# Antibody Fv edits against a Parcubacteria mRNA interferase

Target, an mRNA interferase from the Parcubacteria group (residues unprefixed): MRTSRIPSRGDIVRVTFHPTRGHEQTGMRPAVVVSHKEFNEKCGLAIVVPITSKIKGYSNEVTIASKHVRGVALTAHVRSIDWKDRQVVFVGECPLPALRSIQEMLVSYIESEV

Starting Fv (heavy chain H:, light chain L:, each numbered sequentially): VH: DVQLQESGPSLVKPSQTLSLTCSVTGDEFYTAVWSWIRKFPGNRLEYMGYVIFEGNTNYNPSLKSRISITRDTSKNQYYLDLNSVTTEDTATYYCANKNLAYWGQGTLVTVSA VL: DIVLTQSPATLSVTPGNSVSLSCRASQSVSIFRHWYQQKSHESPRLLIKYIRRLESGIPSRFRGRGRGTRFRLSINSVETEDFGMYFCQQHENGLVTFGGGTKLEIK

Computed backbone of the complex, before any changes:
């Protein structure tokens, strides 16, 4: 286990994802942690939104511009990860306006329309 | 907070290029994606396009042959060039961030002989 | 392009009464729908984002609703500062379009 930091809401982390079909996973990928630290600590999971440098202009993209990571958060690709079983490295904090936009989109995807 | 301010000429002759500058101050995260919008006489709004921090652009198809949006991230400025203007391009031009939460004051550009 | 049609074009109301503004999209729109206010000689102001979420500083008398092709903006107990133009906006496929506007004016 490389890092002992509990993933916390607003963290930008690098994490290894399990290999997908036809791909070799060769490194860590950036993601924004959106779930609360206490939840992550208790359940051993973290809810994250991956960041990519491949910007397509899609409506579900939230721009991330920090000194450590530049690209877009892919809000439609939100997922849980087991942070105790993966190598998770803290990179920095997500800019607060970007974190707010990510949260607003995620909530809007699932909240009641009334 | 972020502030955006448009600058450039208020009068342009037909067939010339309309060139505007947007200067951005404040929160750095808002300089990553920059948009131009215009409002015609009669209150119709038209989204013109945007540029992202990597320089890629997305333009309204109706303008694609005439529009160029560029940026200088070292100056926190981005630019609109609209070629071959006609009197129908008379409008108030606004710069804004991508999610259109922050808008400049707007600058009226009249295209007239 | 997704065309947004706003109705009515003009809505006259006595302050204190409530109103509802309609916007209809030519195709279904998910959450990427928003509302703007523009008063004379001012820049557009974001009111409602992602269907019903109020922008910071917007009074709670403003409420948004919508599903599929239908957008609605409600204003409970209209105040004199609420008069002006209202625009719906969408960017479902990354292409931004605005409605033609509804003028809210004093009756």
């Amino acid at each position: 286990m490389r890092t002992s930091r509990i993933p916390s809401r607003g963290d930008i982390v690098r994490v290894t994802f399990h290999p997908t079909r036809g791909h070799e996973q060769t490194g860590m990928r950036p993601a924004v942690v959106v779930s609360h630290k206490e939840f992550n600590e208790k359940c051993g999971l973290a809810i994250v939104v991956p960041i990519t440098s491949k910007i397509k202009g899609y409506s579900n993209e939230v721009t991330i511009a920090s000194k450590h990571v530049r690209g877009v958060a892919l809000t439609a690709h939100v997922r849980s990860i087991d942070w105790k079983d993966r190598q998770v490295v803290f990179v920095g904090e997500c800019p607060l306006p970007a974190l707010r936009s990510i949260q607003e989109m995620l909530v809007s995807y699932i909240e009641s329309e009334v | 907070d972020v502030q955006l301010q448009e600058s450039g000429p208020s009068l342009v002759k037909p067939s010339q290029t309309l060139s505007l500058t947007c200067s951005v101050t404040g929160d750095e995260f808002y300089t990553a994606v920059w948009s131009w919008i215009r409002k015609f006489p009669g209150n119709r709004l038209e989204y013109m396009g945007y540029v992202i921090f990597e320089g890629n652009t997305n333009y309204n198809p109706s303008l694609k042959s005439r529009i160029s949006i560029t940026r200088d991230t070292s100056k926190n400025q981005y630019y609109l060039d609209l070629n071959s203007v006609t009197t129908e391009d008379t409008a108030t031009y606004y710069c804004a961030n991508k999610n259109l939460a922050y808008w400049g004051q707007g600058t009226l550009v009249t295209v007239s002989a | 392009d997704i065309v947004l049609t706003q109705s009515p074009a003009t809505l006259s109301v006595t302050p204190g009464n409530s109103v509802s503004l309609s916007c209809r999209a030519s195709q279904s729109v998910s959450i990427f729908r928003h509302w703007y206010q523009q008063k004379s000689h001012e820049s557009p102001r974001l009111l409602i984002k992602y269907i019903r979420r109020l922008e910071s500083g917007i009074p709670s008398r403003f409420r948004g609703r919508g599903r599929g092709t239908r957008f609605r903006l409600s204003i409970n107990s209209v105040e004199t500062e609420d008069f002006g133009m209202y625009f719906c906006q969408q960017h479902e496929n990354g292409l931004v379009t605005f409605g033609g506007g509804t003028k809210l004016e004093i009756k």

All structures and binding outcomes came from computed predictions of the interface, not from measurement.

## 1. L:R52Y

Against the target, L:R52Y in CDR-L2 made for a worse predicted binder. The arginine had formed a salt bridge with Glu111 and hydrogen-bonded to the Ser112 backbone. Tyrosine bonded to the Glu111 backbone and lay against Glu113, whose salt bridge passed from L:Arg67 to L:Arg65. This acidic tail probably preferred a positive charge.

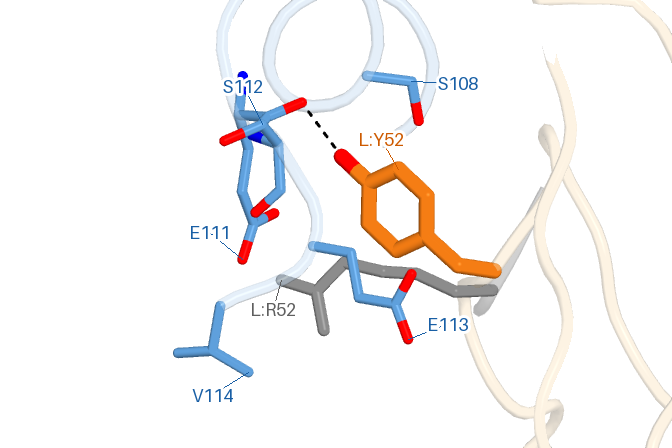
L:R52Y near Glu111, Ser112 and Glu113, with the old side chain gray, the new one orange and target residues blue. Throughout, dashed lines are the polar contacts of just the one model drawn; the discussion ignores those that don't recur across predictions.

## 2. H:A32G

With H:A32G in CDR-H1, predicted affinity held steady. Neither residue made lasting target contact. Elsewhere, L:Phe32 reached Tyr109 while H:Ile52 left Ile55. The parent sequence was kept.

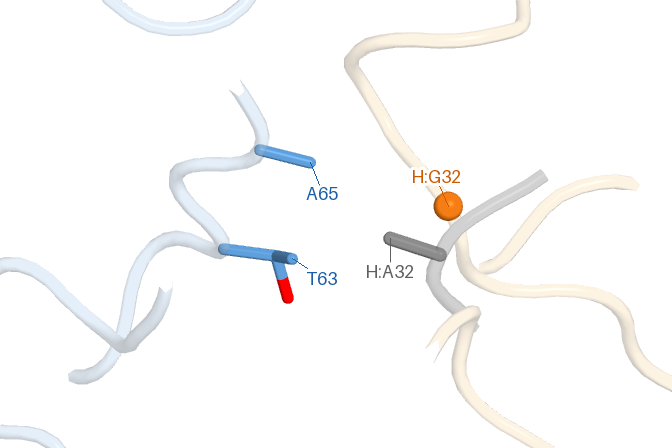
H:A32G near Thr63 and Ala65.

## 3. L:R53K

L:R53K in CDR-L2 yielded a binder expected to grip less firmly than the parent sequence. Lysine still rested against Glu104 but lost the salt bridge to Glu111. Charge alone seemed insufficient, perhaps because the bridge needed arginine's longer reach and broader guanidinium group.

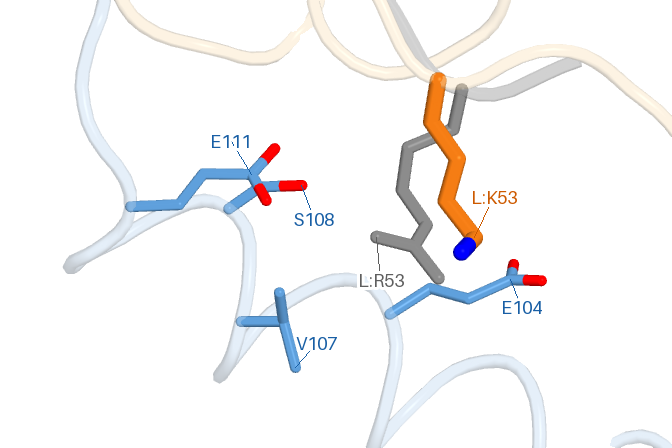
L:R53K near Glu104 and Glu111.

## 4. H:Y50R

H:Y50R in CDR-H2 was predicted to be on par with the parent sequence and was not retained. Both side chains only grazed Gly57, so the new charge apparently found no partner.

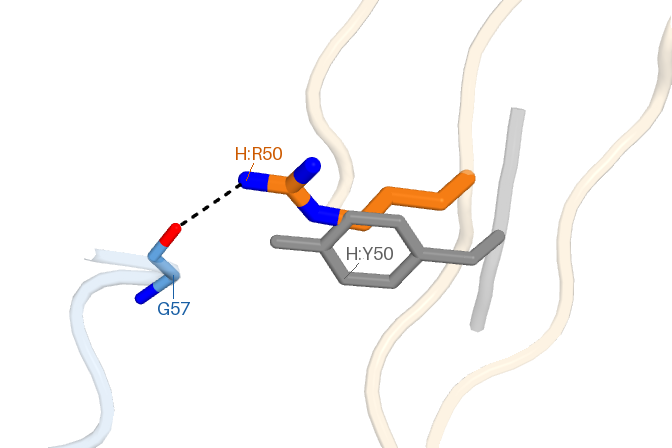
H:Y50R near Gly57.

## 5. L:F32W, L:K49E and L:Y50G

The reading on L:F32W (CDR-L1), L:K49E (framework) and L:Y50G (CDR-L2) was a large predicted loss in affinity. No reliable bound arrangement emerged. Previously, L:Phe32 had contacted Ser59 and Asn60, L:Lys49 had paired with Glu104, and L:Tyr50 had covered helix residues Glu104, Met105 and Ser108. Charge repulsion, a missing ring and added bulk were all plausible, inseparable causes.

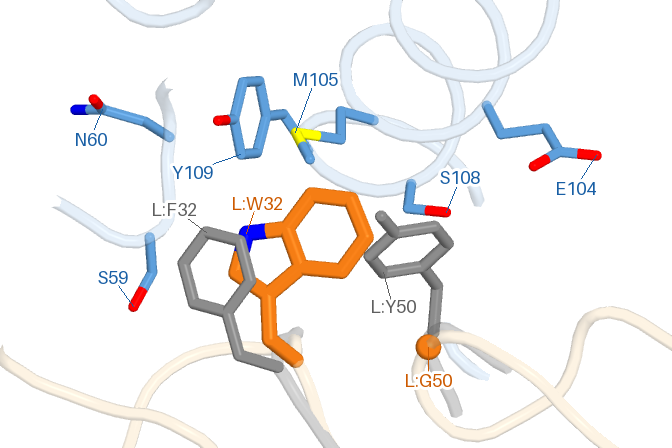
L:F32W and L:Y50G, with the variant overlaid on the earlier pose, near Ser59, Asn60, Glu104 and Met105.

## 6. H:N56Y

Against the target, H:N56Y in CDR-H2 made for a better predicted binder. Asparagine had made no lasting contact, whereas tyrosine settled against Ile55 in a target loop. The added hydrophobic contact probably outweighed the loss of the L:His91 backbone hydrogen bond to Ser59. This variant became the parent sequence.

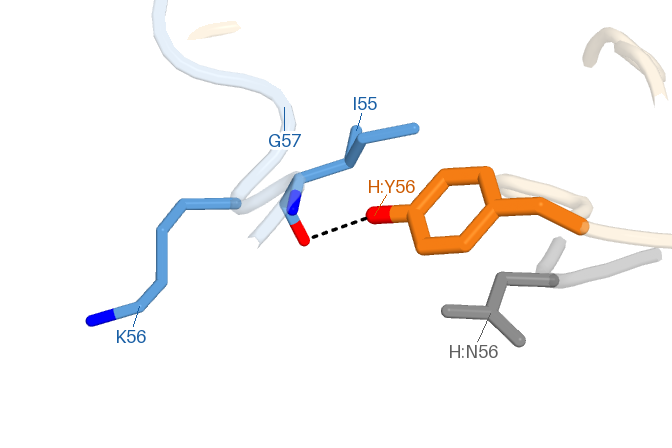
H:N56Y near Ile55, Lys56 and Gly57.

## 7. L:N93G

With L:N93G in CDR-L3, predicted affinity fell. Asparagine had not engaged the target. Glycine gained a backbone hydrogen bond to Ser59, but L:Glu92 lost its own. That exchange did not clearly explain the decline, although glycine may have loosened the loop.

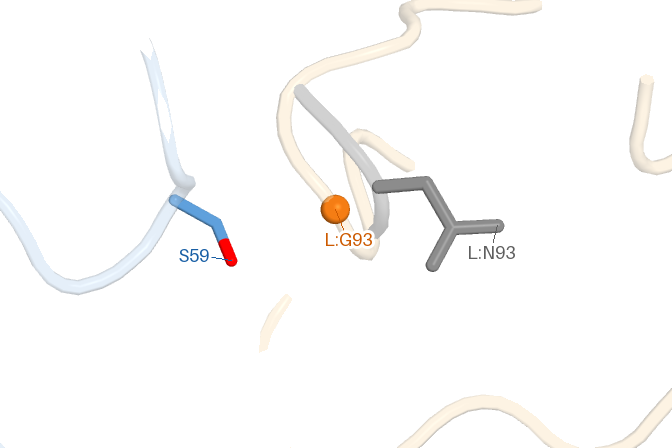
L:N93G near Ser59.

## 8. H:T31G

H:T31G in CDR-H1 yielded a binder expected to grip as firmly as the parent sequence, which was kept. Threonine had brushed Ala65, and glycine brushed Thr63 and Ala65, suggesting that the side chain contributed little.

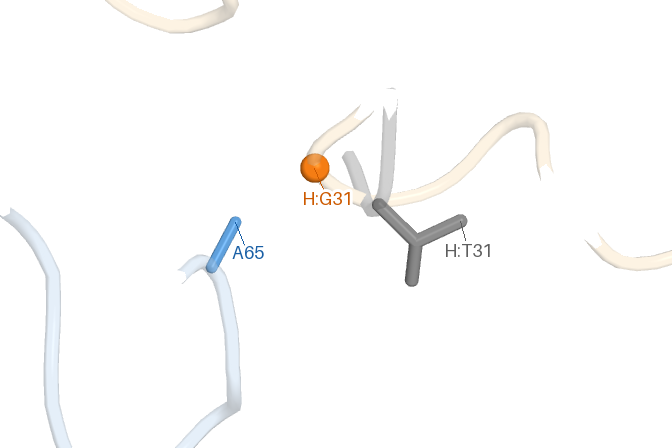
H:T31G near Ala65.

## 9. H:F53I, L:N93G and L:G94N

H:F53I (CDR-H2) with L:N93G and L:G94N (CDR-L3) was predicted to bind more poorly than the parent sequence. Phenylalanine had spanned Ile55 and strand residues Thr63, Ala65, Arg70 and Gly71; the shorter, β-branched isoleucine held none of them. The new light-chain residues only skimmed Lys56, Gly57 and Ser59. Since L:N93G had been unfavorable alone, isoleucine could not be singled out.

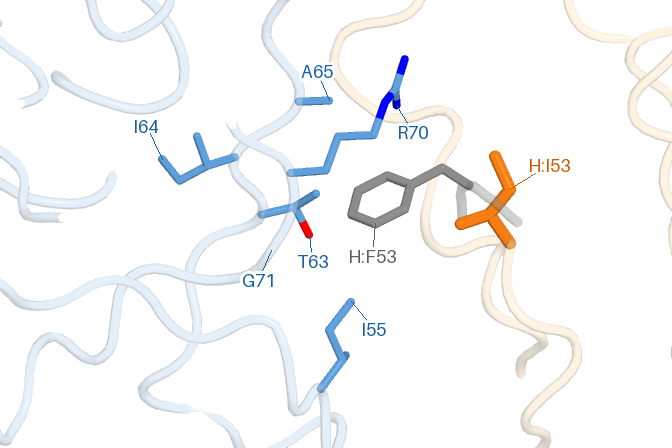
H:F53I near Ile55, Thr63, Ala65 and Arg70.

## 10. H:T31Y

The reading on H:T31Y in CDR-H1 was no real difference in predicted affinity. Tyrosine gave up the faint Ala65 contact and found no other. As in step 8, size seemed unimportant here, and the parent sequence stood.

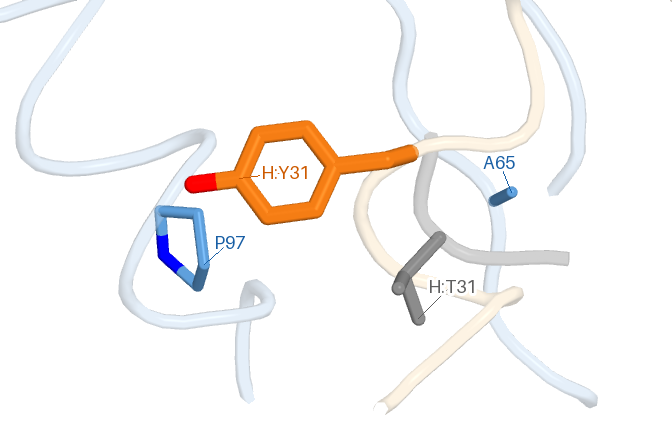
H:T31Y near Ala65 and Pro97.

## 11. L:Y50V

Against the target, L:Y50V in CDR-L2 made for a far worse predicted binder. The variant could not be placed reliably on the target. Valine was probably too small to replace the ring across Glu104, Met105 and Ser108, consistent with the result for the glycine-containing variant in step 5.

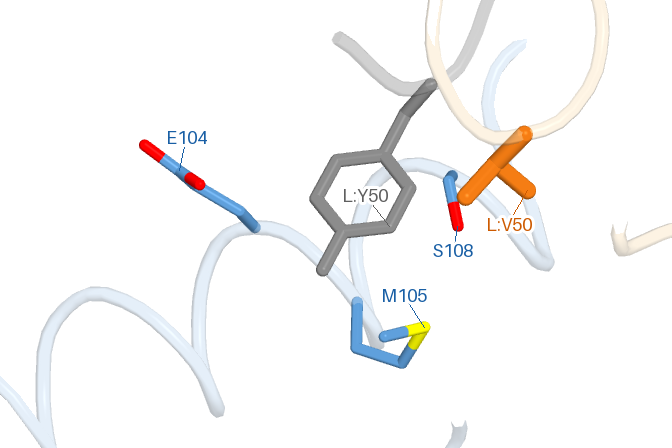
L:Y50V near Glu104, Met105 and Ser108.

## 12. H:F29Y, H:Y50E and H:F53L

With H:F29Y (CDR-H1), H:Y50E and H:F53L (both CDR-H2), predicted affinity rose. Unlike the phenylalanine before it, H:Tyr29 lay against Pro95, Pro97 and Ala98, a nonpolar patch suited to a ring. H:Leu53 kept the Ile55, Thr63, Arg70 and Gly71 contacts but released Ala65, while H:Glu50 lost the marginal Gly57 contact.

Nearby, H:Glu28 gained a salt bridge to Arg70, and H:Tyr56 met Lys56 and hydrogen-bonded to its backbone. The broader interface plausibly explained the gain, but no edit was isolated. All three entered the parent sequence.

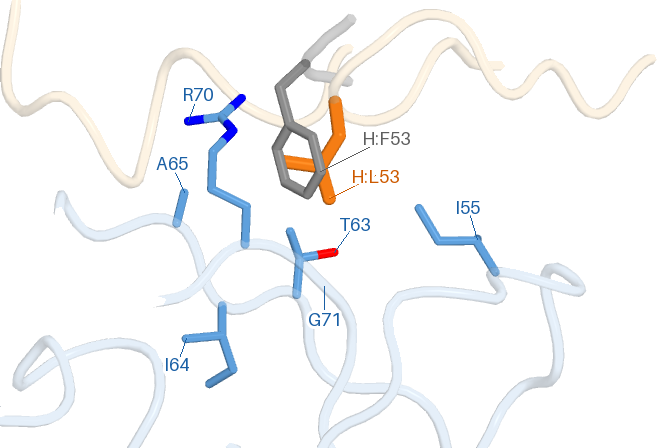
H:F53L near Ile55, Thr63, Arg70 and Gly71.

## 13. H:Y29K, L:R52G and L:G94R

H:Y29K (CDR-H1), L:R52G (CDR-L2) and L:G94R (CDR-L3) yielded a binder expected to grip less firmly than the parent sequence. Lysine left the proline patch, glycine gave up the Glu111 salt bridge and the bonds to the Ser112 and Val114 backbones, and H:Glu28 parted from Arg70. L:Arg94 reached Tyr58 and bonded to the Lys56 backbone, apparently without compensating.

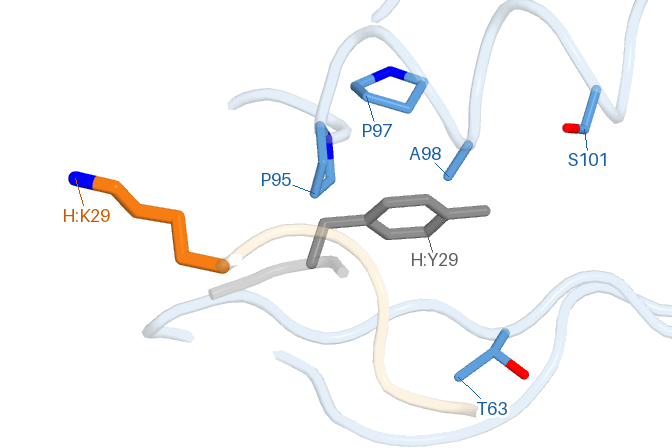
H:Y29K near Pro95, Pro97 and Ala98.

## 14. H:N99S, L:R52N and L:G94Y

H:N99S (CDR-H3), L:R52N (CDR-L2) and L:G94Y (CDR-L3) were predicted to bind far more poorly than the parent sequence. Serine lost a faint Ser101 contact, and neutral L:Asn52 only grazed Ser112 and Glu113. L:Tyr94 rested on Gly57 and Tyr58, but the H:Glu28–Arg70, H:Tyr29–Ala98 and H:Tyr56–Gly57 contacts disappeared. Removing L:Arg52 probably contributed, as steps 1 and 13 suggested.

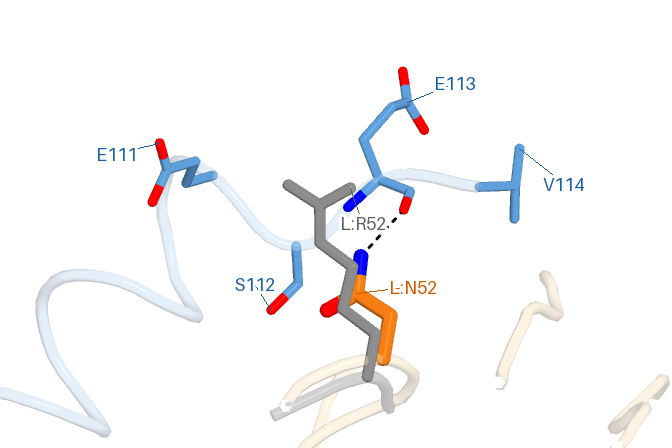
L:R52N near Glu111, Ser112, Glu113 and Val114.

## 15. H:E28S, H:Y29I and H:L100Q

The reading on H:E28S, H:Y29I (both CDR-H1) and H:L100Q (CDR-H3) was a predicted loss in affinity. Serine dropped the Arg70 salt bridge, isoleucine missed the proline patch, and position H:100 remained out of contact. H:Tyr30 shifted from Pro97 to Arg70, and H:Tyr56 released Lys56. The CDR-H1 losses were the likeliest cause.

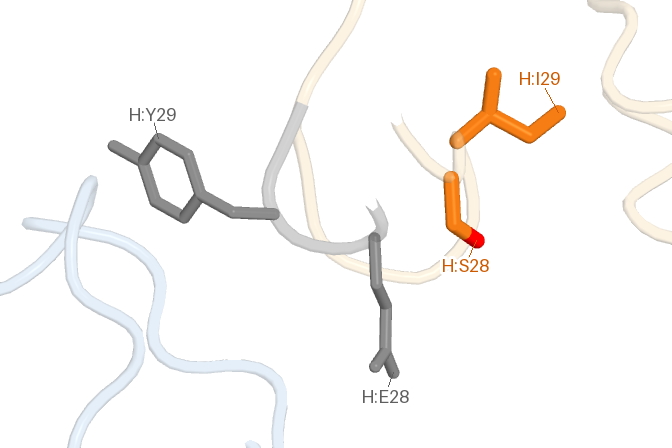
H:Y29I and H:E28S, with the old binder overlaid on the new pose and no target residue near enough to draw.

## 16. L:E92F

Against the target, L:E92F in CDR-L3 made for a worse predicted binder. The backbone hydrogen bond to Ser59 gave way to a glancing contact, and the L:Phe32–Asn60 and L:Tyr50–Ser108 contacts were lost. The bulky ring may have displaced the loop and its neighbors.

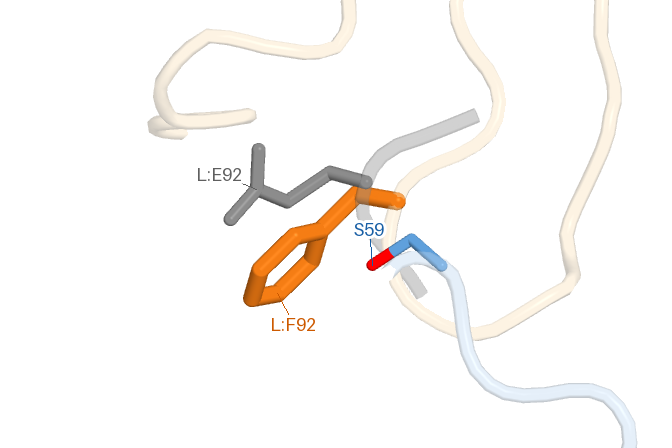
L:E92F near Ser59.

## 17. L:K49M

With the framework edit L:K49M, predicted affinity fell sharply. Methionine, similar in length but uncharged, could not keep the Glu104 salt bridge. L:Arg53 paired with Glu104 instead, yet the H:Glu28–Arg70, L:Phe32–Tyr109 and L:Glu92–Ser59 interactions were lost. The lysine's charge probably helped position the whole Fv.

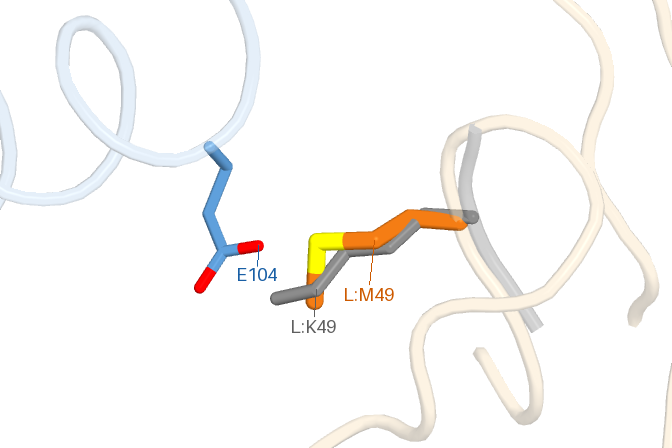
L:K49M near Glu104.

## Final design and target preferences

The best design came from step 12 and carried H:F29Y, H:Y50E, H:F53L and H:N56Y. It had a confidently modelled interface and was predicted to bind far better than the starting Fv.

Final sequence: VH: DVQLQESGPSLVKPSQTLSLTCSVTGDEYYTAVWSWIRKFPGNRLEYMGEVILEGYTNYNPSLKSRISITRDTSKNQYYLDLNSVTTEDTATYYCANKNLAYWGQGTLVTVSA VL: DIVLTQSPATLSVTPGNSVSLSCRASQSVSIFRHWYQQKSHESPRLLIKYIRRLESGIPSRFRGRGRGTRFRLSINSVETEDFGMYFCQQHENGLVTFGGGTKLEIK

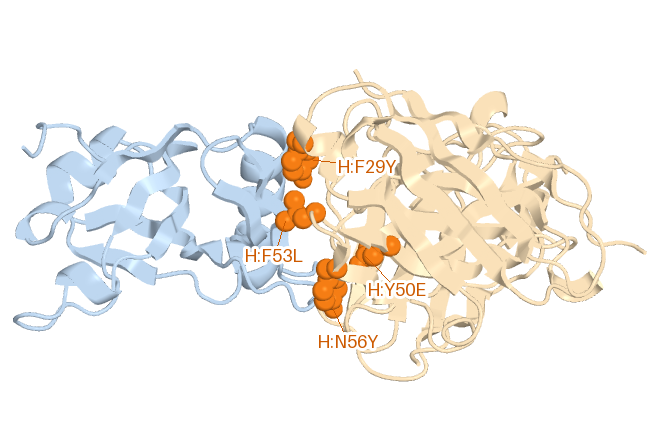
The final complex, with the target pale blue, the binder pale orange and side chains differing from the start shown as orange spheres.

On the light chain, the predictions favored positive charges facing the target's acidic helix and tail: L:Lys49 at Glu104, and L:Arg52 and L:Arg53 at Glu111. They also favored a large ring, L:Tyr50, across the helix, and retaining L:Glu92 and L:Asn93 beside Ser59.

On the heavy chain, they favored tyrosine at H:56 against Ile55. With less certainty, because these edits came in groups, they supported tyrosine at H:29 on the proline patch, leucine or phenylalanine at H:53 over the strands, and glutamate at H:28 facing Arg70. Positions H:31, H:32 and H:50 tolerated the substitutions tried.

The predictions argued against neutralizing L:Lys49 or L:Arg52, swapping L:Arg53 for lysine, shrinking L:Tyr50, or placing phenylalanine at L:92 or glycine at L:93.